The target was amidophosphoribosyltransferase from Gammaproteobacteria.

Target sequence: MQQCPCCKARLSGDSHCRRCRADLTAVFAAEQAARYWLARAIHNWADNNIEPCLDALNLSLHLKQTPLALVFREFLIDRCSRSLLTLLAQKKLLAAKQQLYNARRLLPYSEFLRQLLAFTDYLLAHNQERS

Starting binder sequence: DLWEEFEEALKKYKKAVENGDPEDEDEAEREVIRIFQRNQKKMRKRFFRLMKKIGKDDDFDKIIA

Computed backbone of the complex, before any changes:
């Protein structure tokens, strides 16, 4: 955090703003907690544990929308979208549906993922009708 | 893969956090964001192309390949 959220003065690293004397301890604590949960999210991503990853990322973003957390969420949306398109091209409809369920915390943040969910459900309904 | 360099930068960030080195953590974070911003323009072009093809899709395999 480079600027006081109250008066926009540049901060010197203290927990109090030098200009307006605002106590920023709670703001710094929220940012530290957000960074902790972001690190947990990235750890789970590296371990291929998508649901715990998204749970931790959600906590991180609710504490503070840090630039790295926002970038990471956009990355996860893109990777999920491309994985879903691959599964759909292979006609693996149930696997695509399961992956959409596992990544459901991303759905509010991506219209494309919501369209892929609708498309997957359409294909499942038409496959059942054909068989 | 468009994101291979990004993923490696994320792994470096993860390691910097595990080592507890604040300067390495800050540098790795900046690197991740820089790579994302560089790739972001390419992503938007690919996204528009995919959306256009899905809207007309009788042959979904062509879009993925």

All structures and mutational effects described here were computed by a predictive model, not measured.

The first mutant, carrying Trp3Asn, Glu7Asp and Leu10Trp, was predicted to bind far less strongly than the starting design, which remained the running best. No reliable pose emerged. All three original residues, on the binder's first helix, had rested against the target's Phe75. Trp3 had also hydrogen-bonded to the target's Asp78, and Glu7 had formed a salt bridge with its Arg79. Shrinking two side chains while enlarging the third may have spoiled this shared fit.

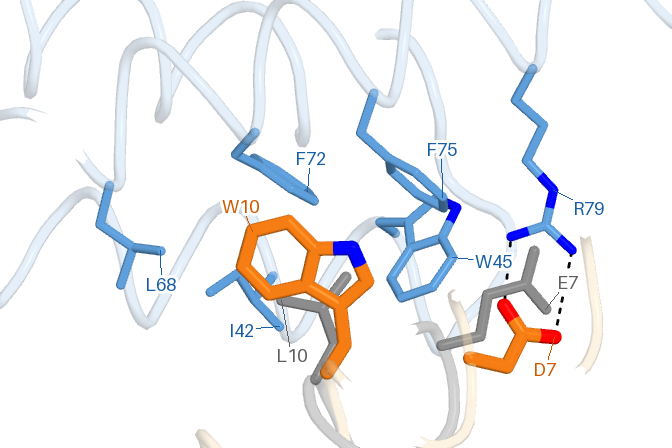
Leu10Trp and Glu7Asp near the target's Trp45, Phe72, Phe75 and Arg79, with old side chains gray, new ones orange and target residues blue. Throughout, dashed lines are the polar contacts of just the one model drawn; the text follows the consensus of the predictions, so the two can differ.

Per the model, Trp3Val with Phe60Trp lowered affinity sharply, leaving the binder's placement uncertain. Valine offered little of the broad surface that Trp3 had laid on the target. Phe60, in the binder's terminal loop, had nestled among the target's Leu85, Leu88, Ala89 and Phe119, where a larger ring may have fitted poorly.

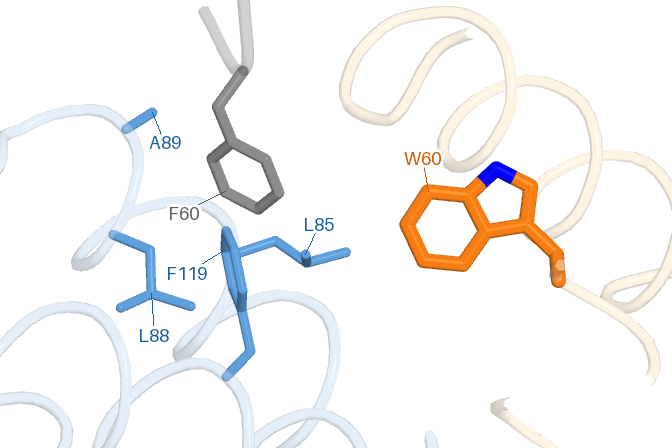
Phe60Trp, overlaid on the earlier pose, beside the target's Leu85, Leu88, Ala89 and Phe119.

Once Glu7Phe and Glu29Asn were in the sequence, expected affinity was much lower, and no dependable complex was found. Each mutation removed a salt bridge: Glu7 had paired with the target's Arg79, and Glu29, on the binder's second helix, with its Arg35. Neutral side chains could not replace that attraction.

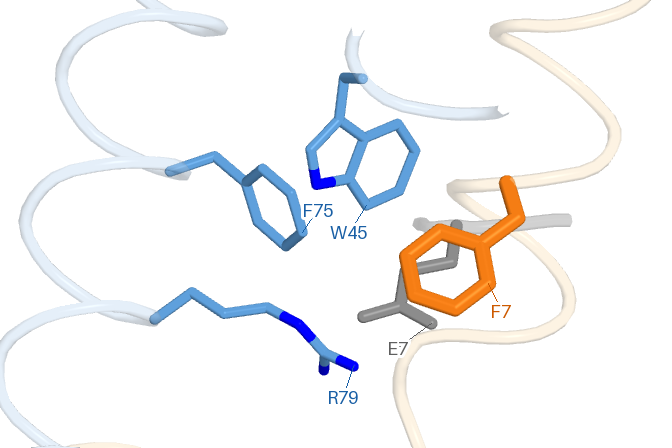
Glu7Phe beside the target's Trp45, Phe75 and Arg79.

Predicted affinity after Phe36Tyr and Ile64Phe was reduced. On the second helix, Tyr36 kept the old contacts with the target's Val71 and Glu74. In the loop, Phe64 found no stable hold, whereas isoleucine had touched the target's Leu85 and Ala89. That loss may have outweighed gains elsewhere, including a salt bridge from the binder's Asp57 to the target's Lys91.

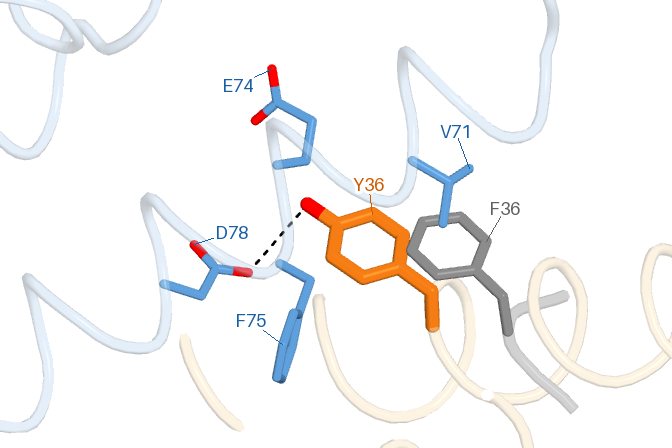
Phe36Tyr with the target's Val71, Glu74, Phe75 and Asp78.

The modelled outcome for Phe6Tyr with Lys14Gln, relative to the running best, was a loss. Tyr6 stayed on the target's Phe75 but left its Val71. Gln14 hydrogen-bonded to the target's His43, replacing lysine's packing against His43 and Ala46. The new bond apparently did not repay the lost packing along the first helix.

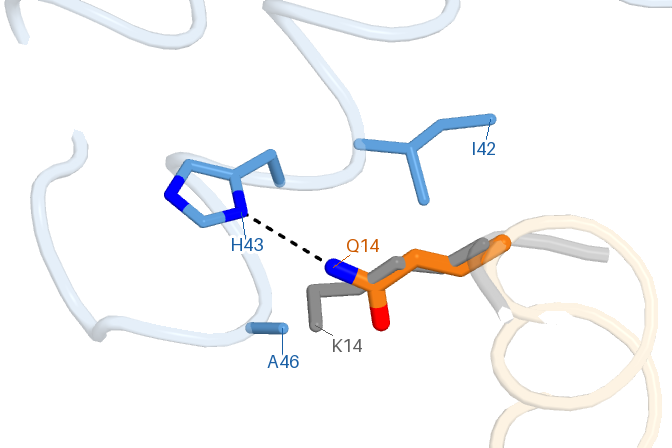
Lys14Gln near the target's Ile42, His43 and Ala46.

The mutant with Trp3Tyr, Leu10Met and Glu29Tyr seemed, in the prediction, to bind far more weakly. It adopted a different pose, with Tyr3 on the target's Glu111, Met10 on its Phe119 and Tyr122, and Tyr29 hydrogen-bonded to its Leu88 backbone. These contacts came in place of the original ones around the target's Phe75 and Arg35, and were evidently a poor exchange.

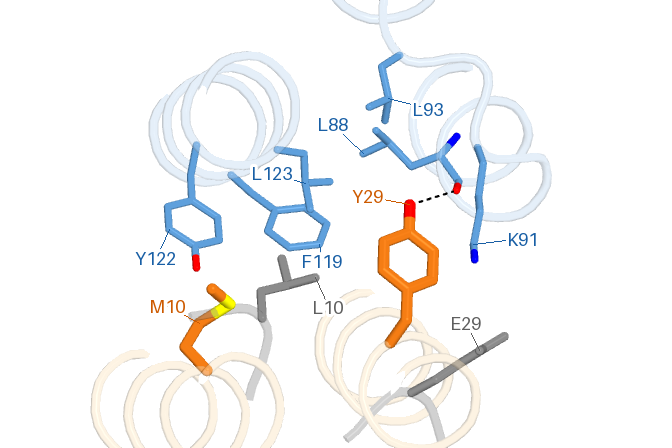
Glu29Tyr and Leu10Met near the target's Leu88, Lys91, Phe119 and Tyr122, with the old binder overlaid on the new pose.

According to the model, Leu10Pro, Ile54Ala and Phe60Arg together cut affinity severely, and the pose became unreliable. Leu10 had lain among the target's Trp45, Phe72 and Phe75, and proline tends to break a helix. Alanine shortened the side chain that had reached the target's Phe112, while arginine put a charge where Phe60 had met nonpolar residues. Any of these could have contributed.

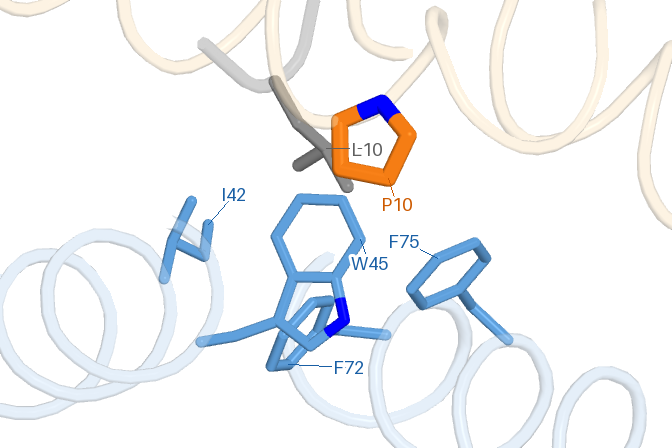
Leu10Pro among the target's Ile42, Trp45, Phe72 and Phe75.

With Glu29Tyr, Asp57Tyr and Phe60Trp in place, computed affinity was far lower, with no settled arrangement of the chains. Asp57 had made no lasting target contact, so suspicion fell more readily on the lost salt bridge to the target's Arg35 and the enlarged ring at binder position 60.

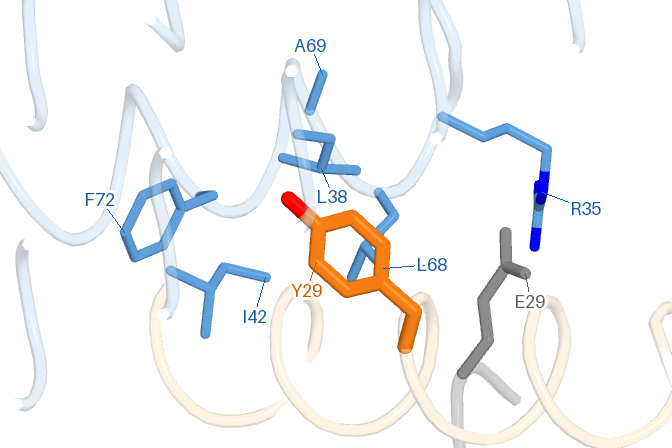
Glu29Tyr, overlaid on the earlier pose, near the target's Arg35, Ile42 and Leu68.

Expected affinity after Glu29Asp and Ile64Val was greatly reduced, and the model could not place the binder with confidence. Both mutations preserved chemical character while removing one carbon. Reach may therefore have mattered, whether from binder position 29 to the target's Arg35 and Leu68 or from position 64 to its Leu85 and Ala89.

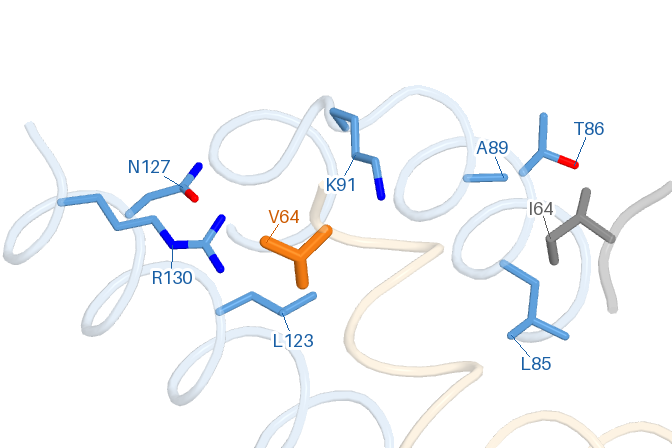
Ile64Val, overlaid on the earlier pose, near the target's Leu85, Thr86 and Ala89.

For Glu7Lys, Lys11Leu and Phe36Tyr, the predicted result was a loss, and the pose shifted. Lys7 still touched the target's Trp45 but could not pair with its like-charged Arg79. Leu11 left the target's Trp45 and only grazed its Ile42 and Ala46. Tyr36 gained a hydrogen bond to the target's Asp78, but the binder's Glu29 lost its salt bridge. Breaking both charge pairs plausibly cost more than the hydroxyl supplied.

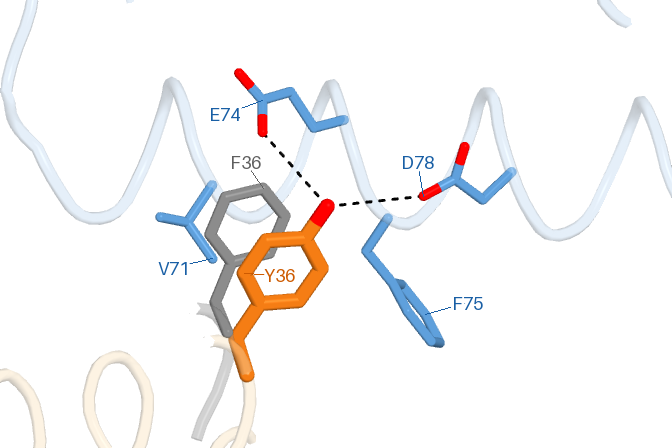
Phe36Tyr alongside the target's Val71, Glu74, Phe75 and Asp78.

The Tyr13Lys and Glu25Ala mutant appeared in the model to bind much less strongly, and gave no trustworthy pose. Glu25 had lacked a regular partner on the target, whereas Tyr13 had covered the target's Ile42 and Leu68. Replacing that ring with a flexible, charged chain was the likelier cause.

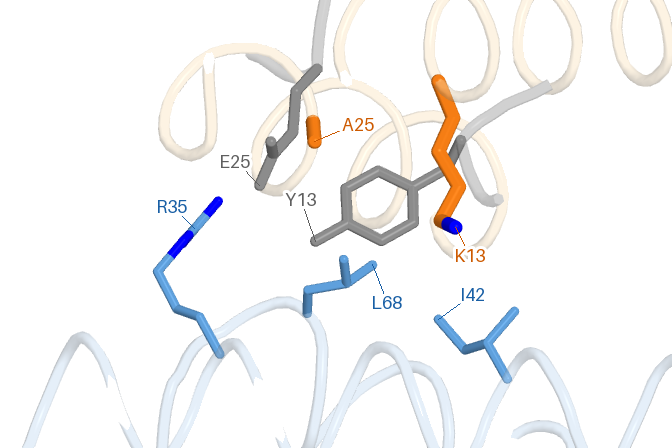
Tyr13Lys and Glu25Ala, overlaid on the earlier pose, with the target's Arg35, Ile42 and Leu68.

Per the model, Leu50Gln with Ile54Val probably boosted affinity, and this mutant became the running best. Late in the second helix, Gln50 retained leucine's contact with the target's Leu85 and added a hydrogen bond to its Thr86. Val54 lay against the target's Ala89 and Phe119, where isoleucine had touched Phe112. The binder's loop also gained contacts, through Asp59 with the target's Tyr122 and Ile63 with its Phe119. Adding a polar bond while keeping the packing may have helped, although neither mutation was tested alone.

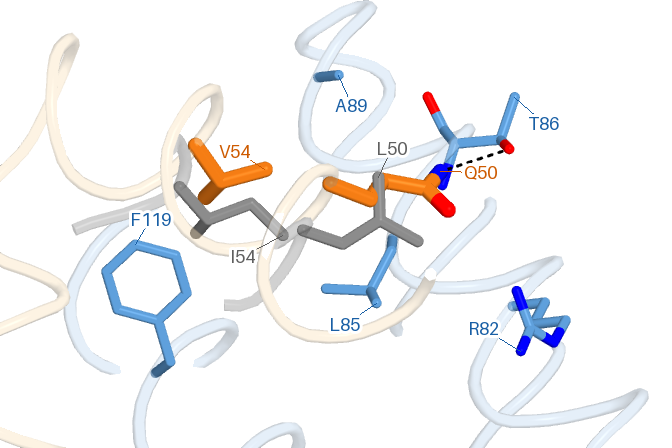
Ile54Val and Leu50Gln near the target's Leu85, Thr86, Ala89 and Phe119, with the old binder overlaid on the new pose.

Once Glu29Ile, Ile63Met and Ile64Val were added to that design, predicted affinity was much lower and the pose was in doubt. Isoleucine could not pair with the target's Arg35. The loop mutations also altered Ile63, which had touched the target's Ala118, Phe119 and Tyr122, and Ile64, which by then rested on its Gln115.

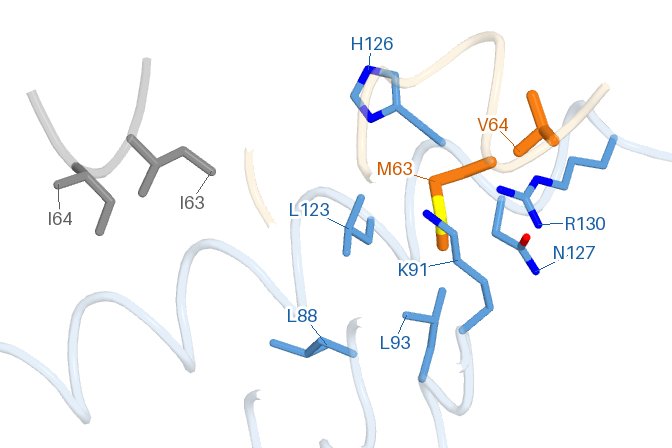
Ile63Met and Ile64Val, overlaid on the earlier pose, near the target's Leu88, Lys91, Leu93 and Leu123.

Modelled affinity after Phe6Tyr, Leu10Phe and Met51His was sharply reduced. Tyr6 again lost the target's Val71, and His51 kept the target's Phe112 but lost its Leu85. Phe10 exchanged the target's Trp45 for its Leu68 and Val71. More polar side chains at binder positions 6 and 51 may have suited these oily surfaces poorly, but the contacts did not explain so large a drop.

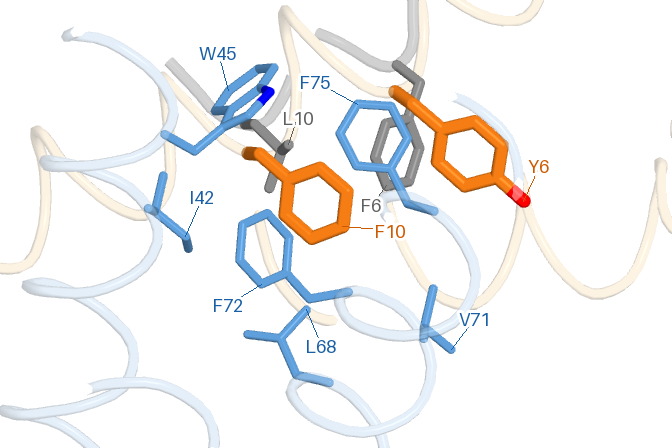
Leu10Phe and Phe6Tyr among the target's Trp45, Leu68, Val71, Phe72 and Phe75.

The computed outcome for Glu7Tyr, Phe36Lys and Phe47Trp was a heavy loss against the running best, without a credible pose. The salt bridge to the target's Arg79 was forfeited, a charge replaced the ring lying on its Val71, and a bulkier ring replaced the one against its Ser81 and Leu85. These effects could not be separated.

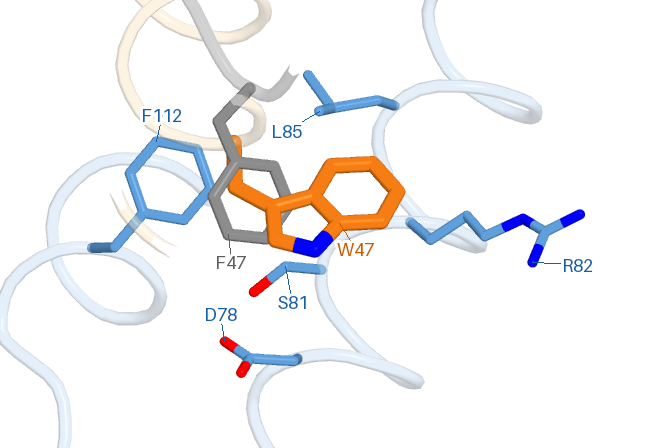
Phe47Trp near the target's Ser81, Arg82, Leu85 and Phe112.

The mutant bearing Leu2Ile, Glu7Lys and Glu29Leu was predicted to bind far less strongly, with no well-defined placement. Leu2 had made no consistent target contact. The other mutations removed both glutamates facing the target's Arg79 and Arg35, again suggesting that these charge pairs helped position the binder.

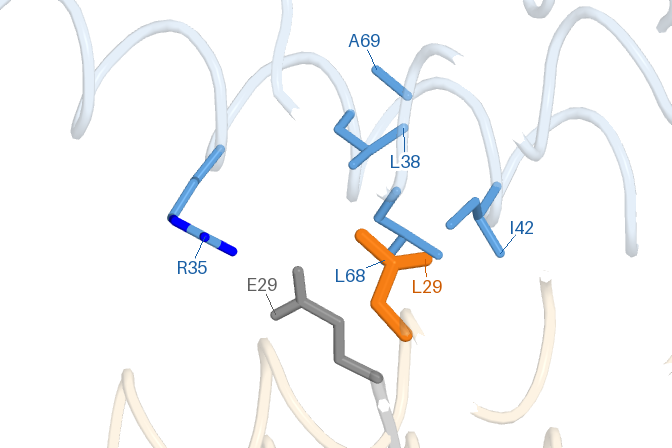
Glu29Leu, overlaid on the earlier pose, near the target's Arg35, Leu38 and Leu68.

By the model's estimate, Trp3Phe, Phe36Tyr and Arg46Ile raised affinity, and all three entered the running best. Phe3 gave up tryptophan's hydrogen bond to the target's Asp78 but still covered its Phe75, Asp78 and Arg79, and also reached Arg82. Tyr36 kept its packing and now supplied a hydrogen bond to the target's Asp78. Ile46 made no lasting contact, but replacing arginine removed a positive charge near the target's Arg82, perhaps easing repulsion. Phe36Tyr had also appeared in two mutants predicted to be weaker, so its own contribution remained uncertain.

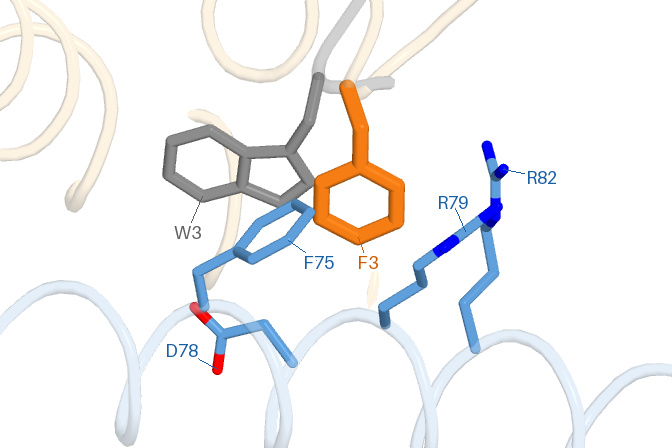
Trp3Phe against the target's Phe75, Asp78, Arg79 and Arg82.

Once Lys11Leu, Phe47Val and Asp58Tyr were introduced, expected affinity was higher, and this mutant became the running best. Leu11 kept lysine's contact with the target's Trp45. Val47 met the target's Phe112, whereas phenylalanine had by then lain on its Asp78, Ser81 and Arg82. Tyr58 retained aspartate's contacts with the target's Phe119 and Leu123, extended to its Leu88 and Lys91, and hydrogen-bonded to the Leu88 backbone. A ring probably suited this largely nonpolar patch better than a carboxylate, though the gain belonged to the trio. It came despite the loss of the bond between the binder's Tyr36 and the target's Asp78.

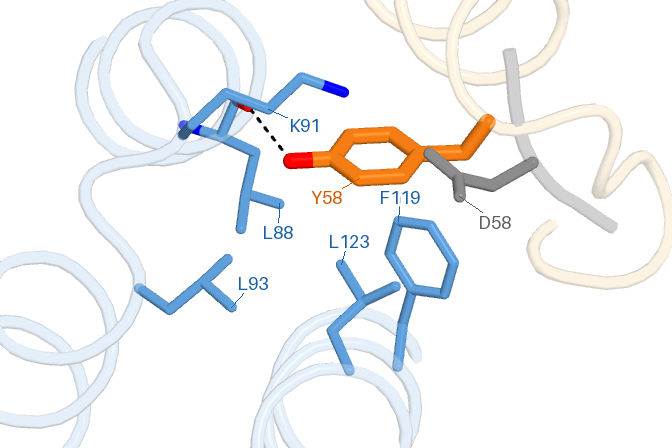
Asp58Tyr among the target's Leu88, Lys91, Phe119 and Leu123.

Predicted affinity after Phe3Tyr, Gln50Met and Phe60Met was essentially unchanged, and the running best was retained. Tyr3 touched only the target's Arg82. Met50 packed against the target's Arg82 and Leu85 but lacked glutamine's hydrogen bonds, while Met60 preserved the contact with its Phe119. The binder's Asp1 and Glu7 also lost salt bridges. The contacts did not reveal why these losses cost so little.

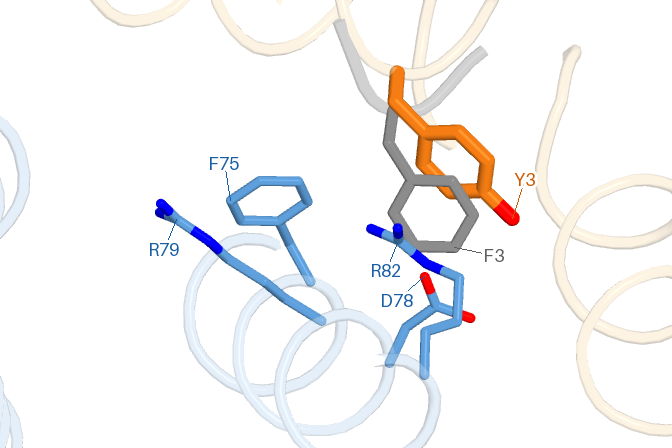
Phe3Tyr beside the target's Phe75, Asp78, Arg79 and Arg82.

The best design overall carried Trp3Phe, Lys11Leu, Phe36Tyr, Arg46Ile, Phe47Val, Leu50Gln, Ile54Val and Asp58Tyr. It was predicted to bind far better than the starting design, with a confidently modelled interface.

Final binder sequence: DLFEEFEEALLKYKKAVENGDPEDEDEAEREVIRIYQRNQKKMRKIVFRQMKKVGKDYDFDKIIA

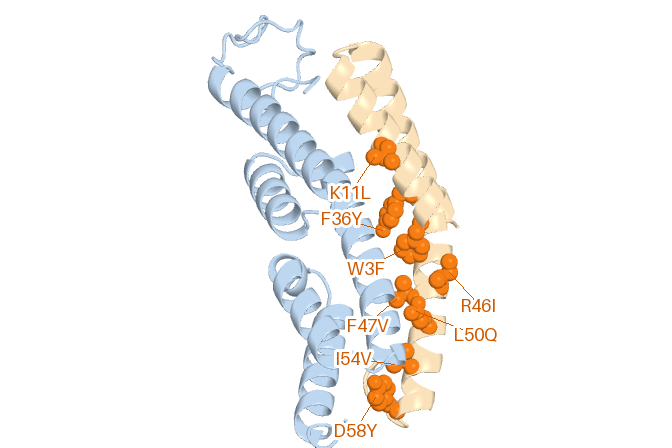
The final complex, with the target pale blue, the binder pale orange and side chains that differ from the start shown as orange spheres.

The predictions favored a binder that covered two largely nonpolar regions of this target. The first, around the target's Ile42, Trp45, Leu68, Val71 and Phe75, took aromatic rings at binder positions 3, 6, 13 and 36 and leucine at 10. The second, around the target's Leu85, Leu88, Phe112 and Phe119, took valines at binder positions 47 and 54, methionine at 51, tyrosine at 58 and nonpolar residues at 60 and 63. Glutamine at binder position 50 added hydrogen bonds, though methionine there was tolerated in one combination. Glutamates at binder positions 7 and 29 matched the target's Arg79 and Arg35, and every mutant that replaced either was predicted to be weaker.

The predictions argued against removing those glutamates, replacing the binder's Leu10, shrinking its ring at 3 to a small side chain, adding a hydroxyl at 6, putting tryptophan at 60, or placing positive charges at 13, 36 or 60. Because mutations were always made in groups, each of these preferences remained an inference from combinations.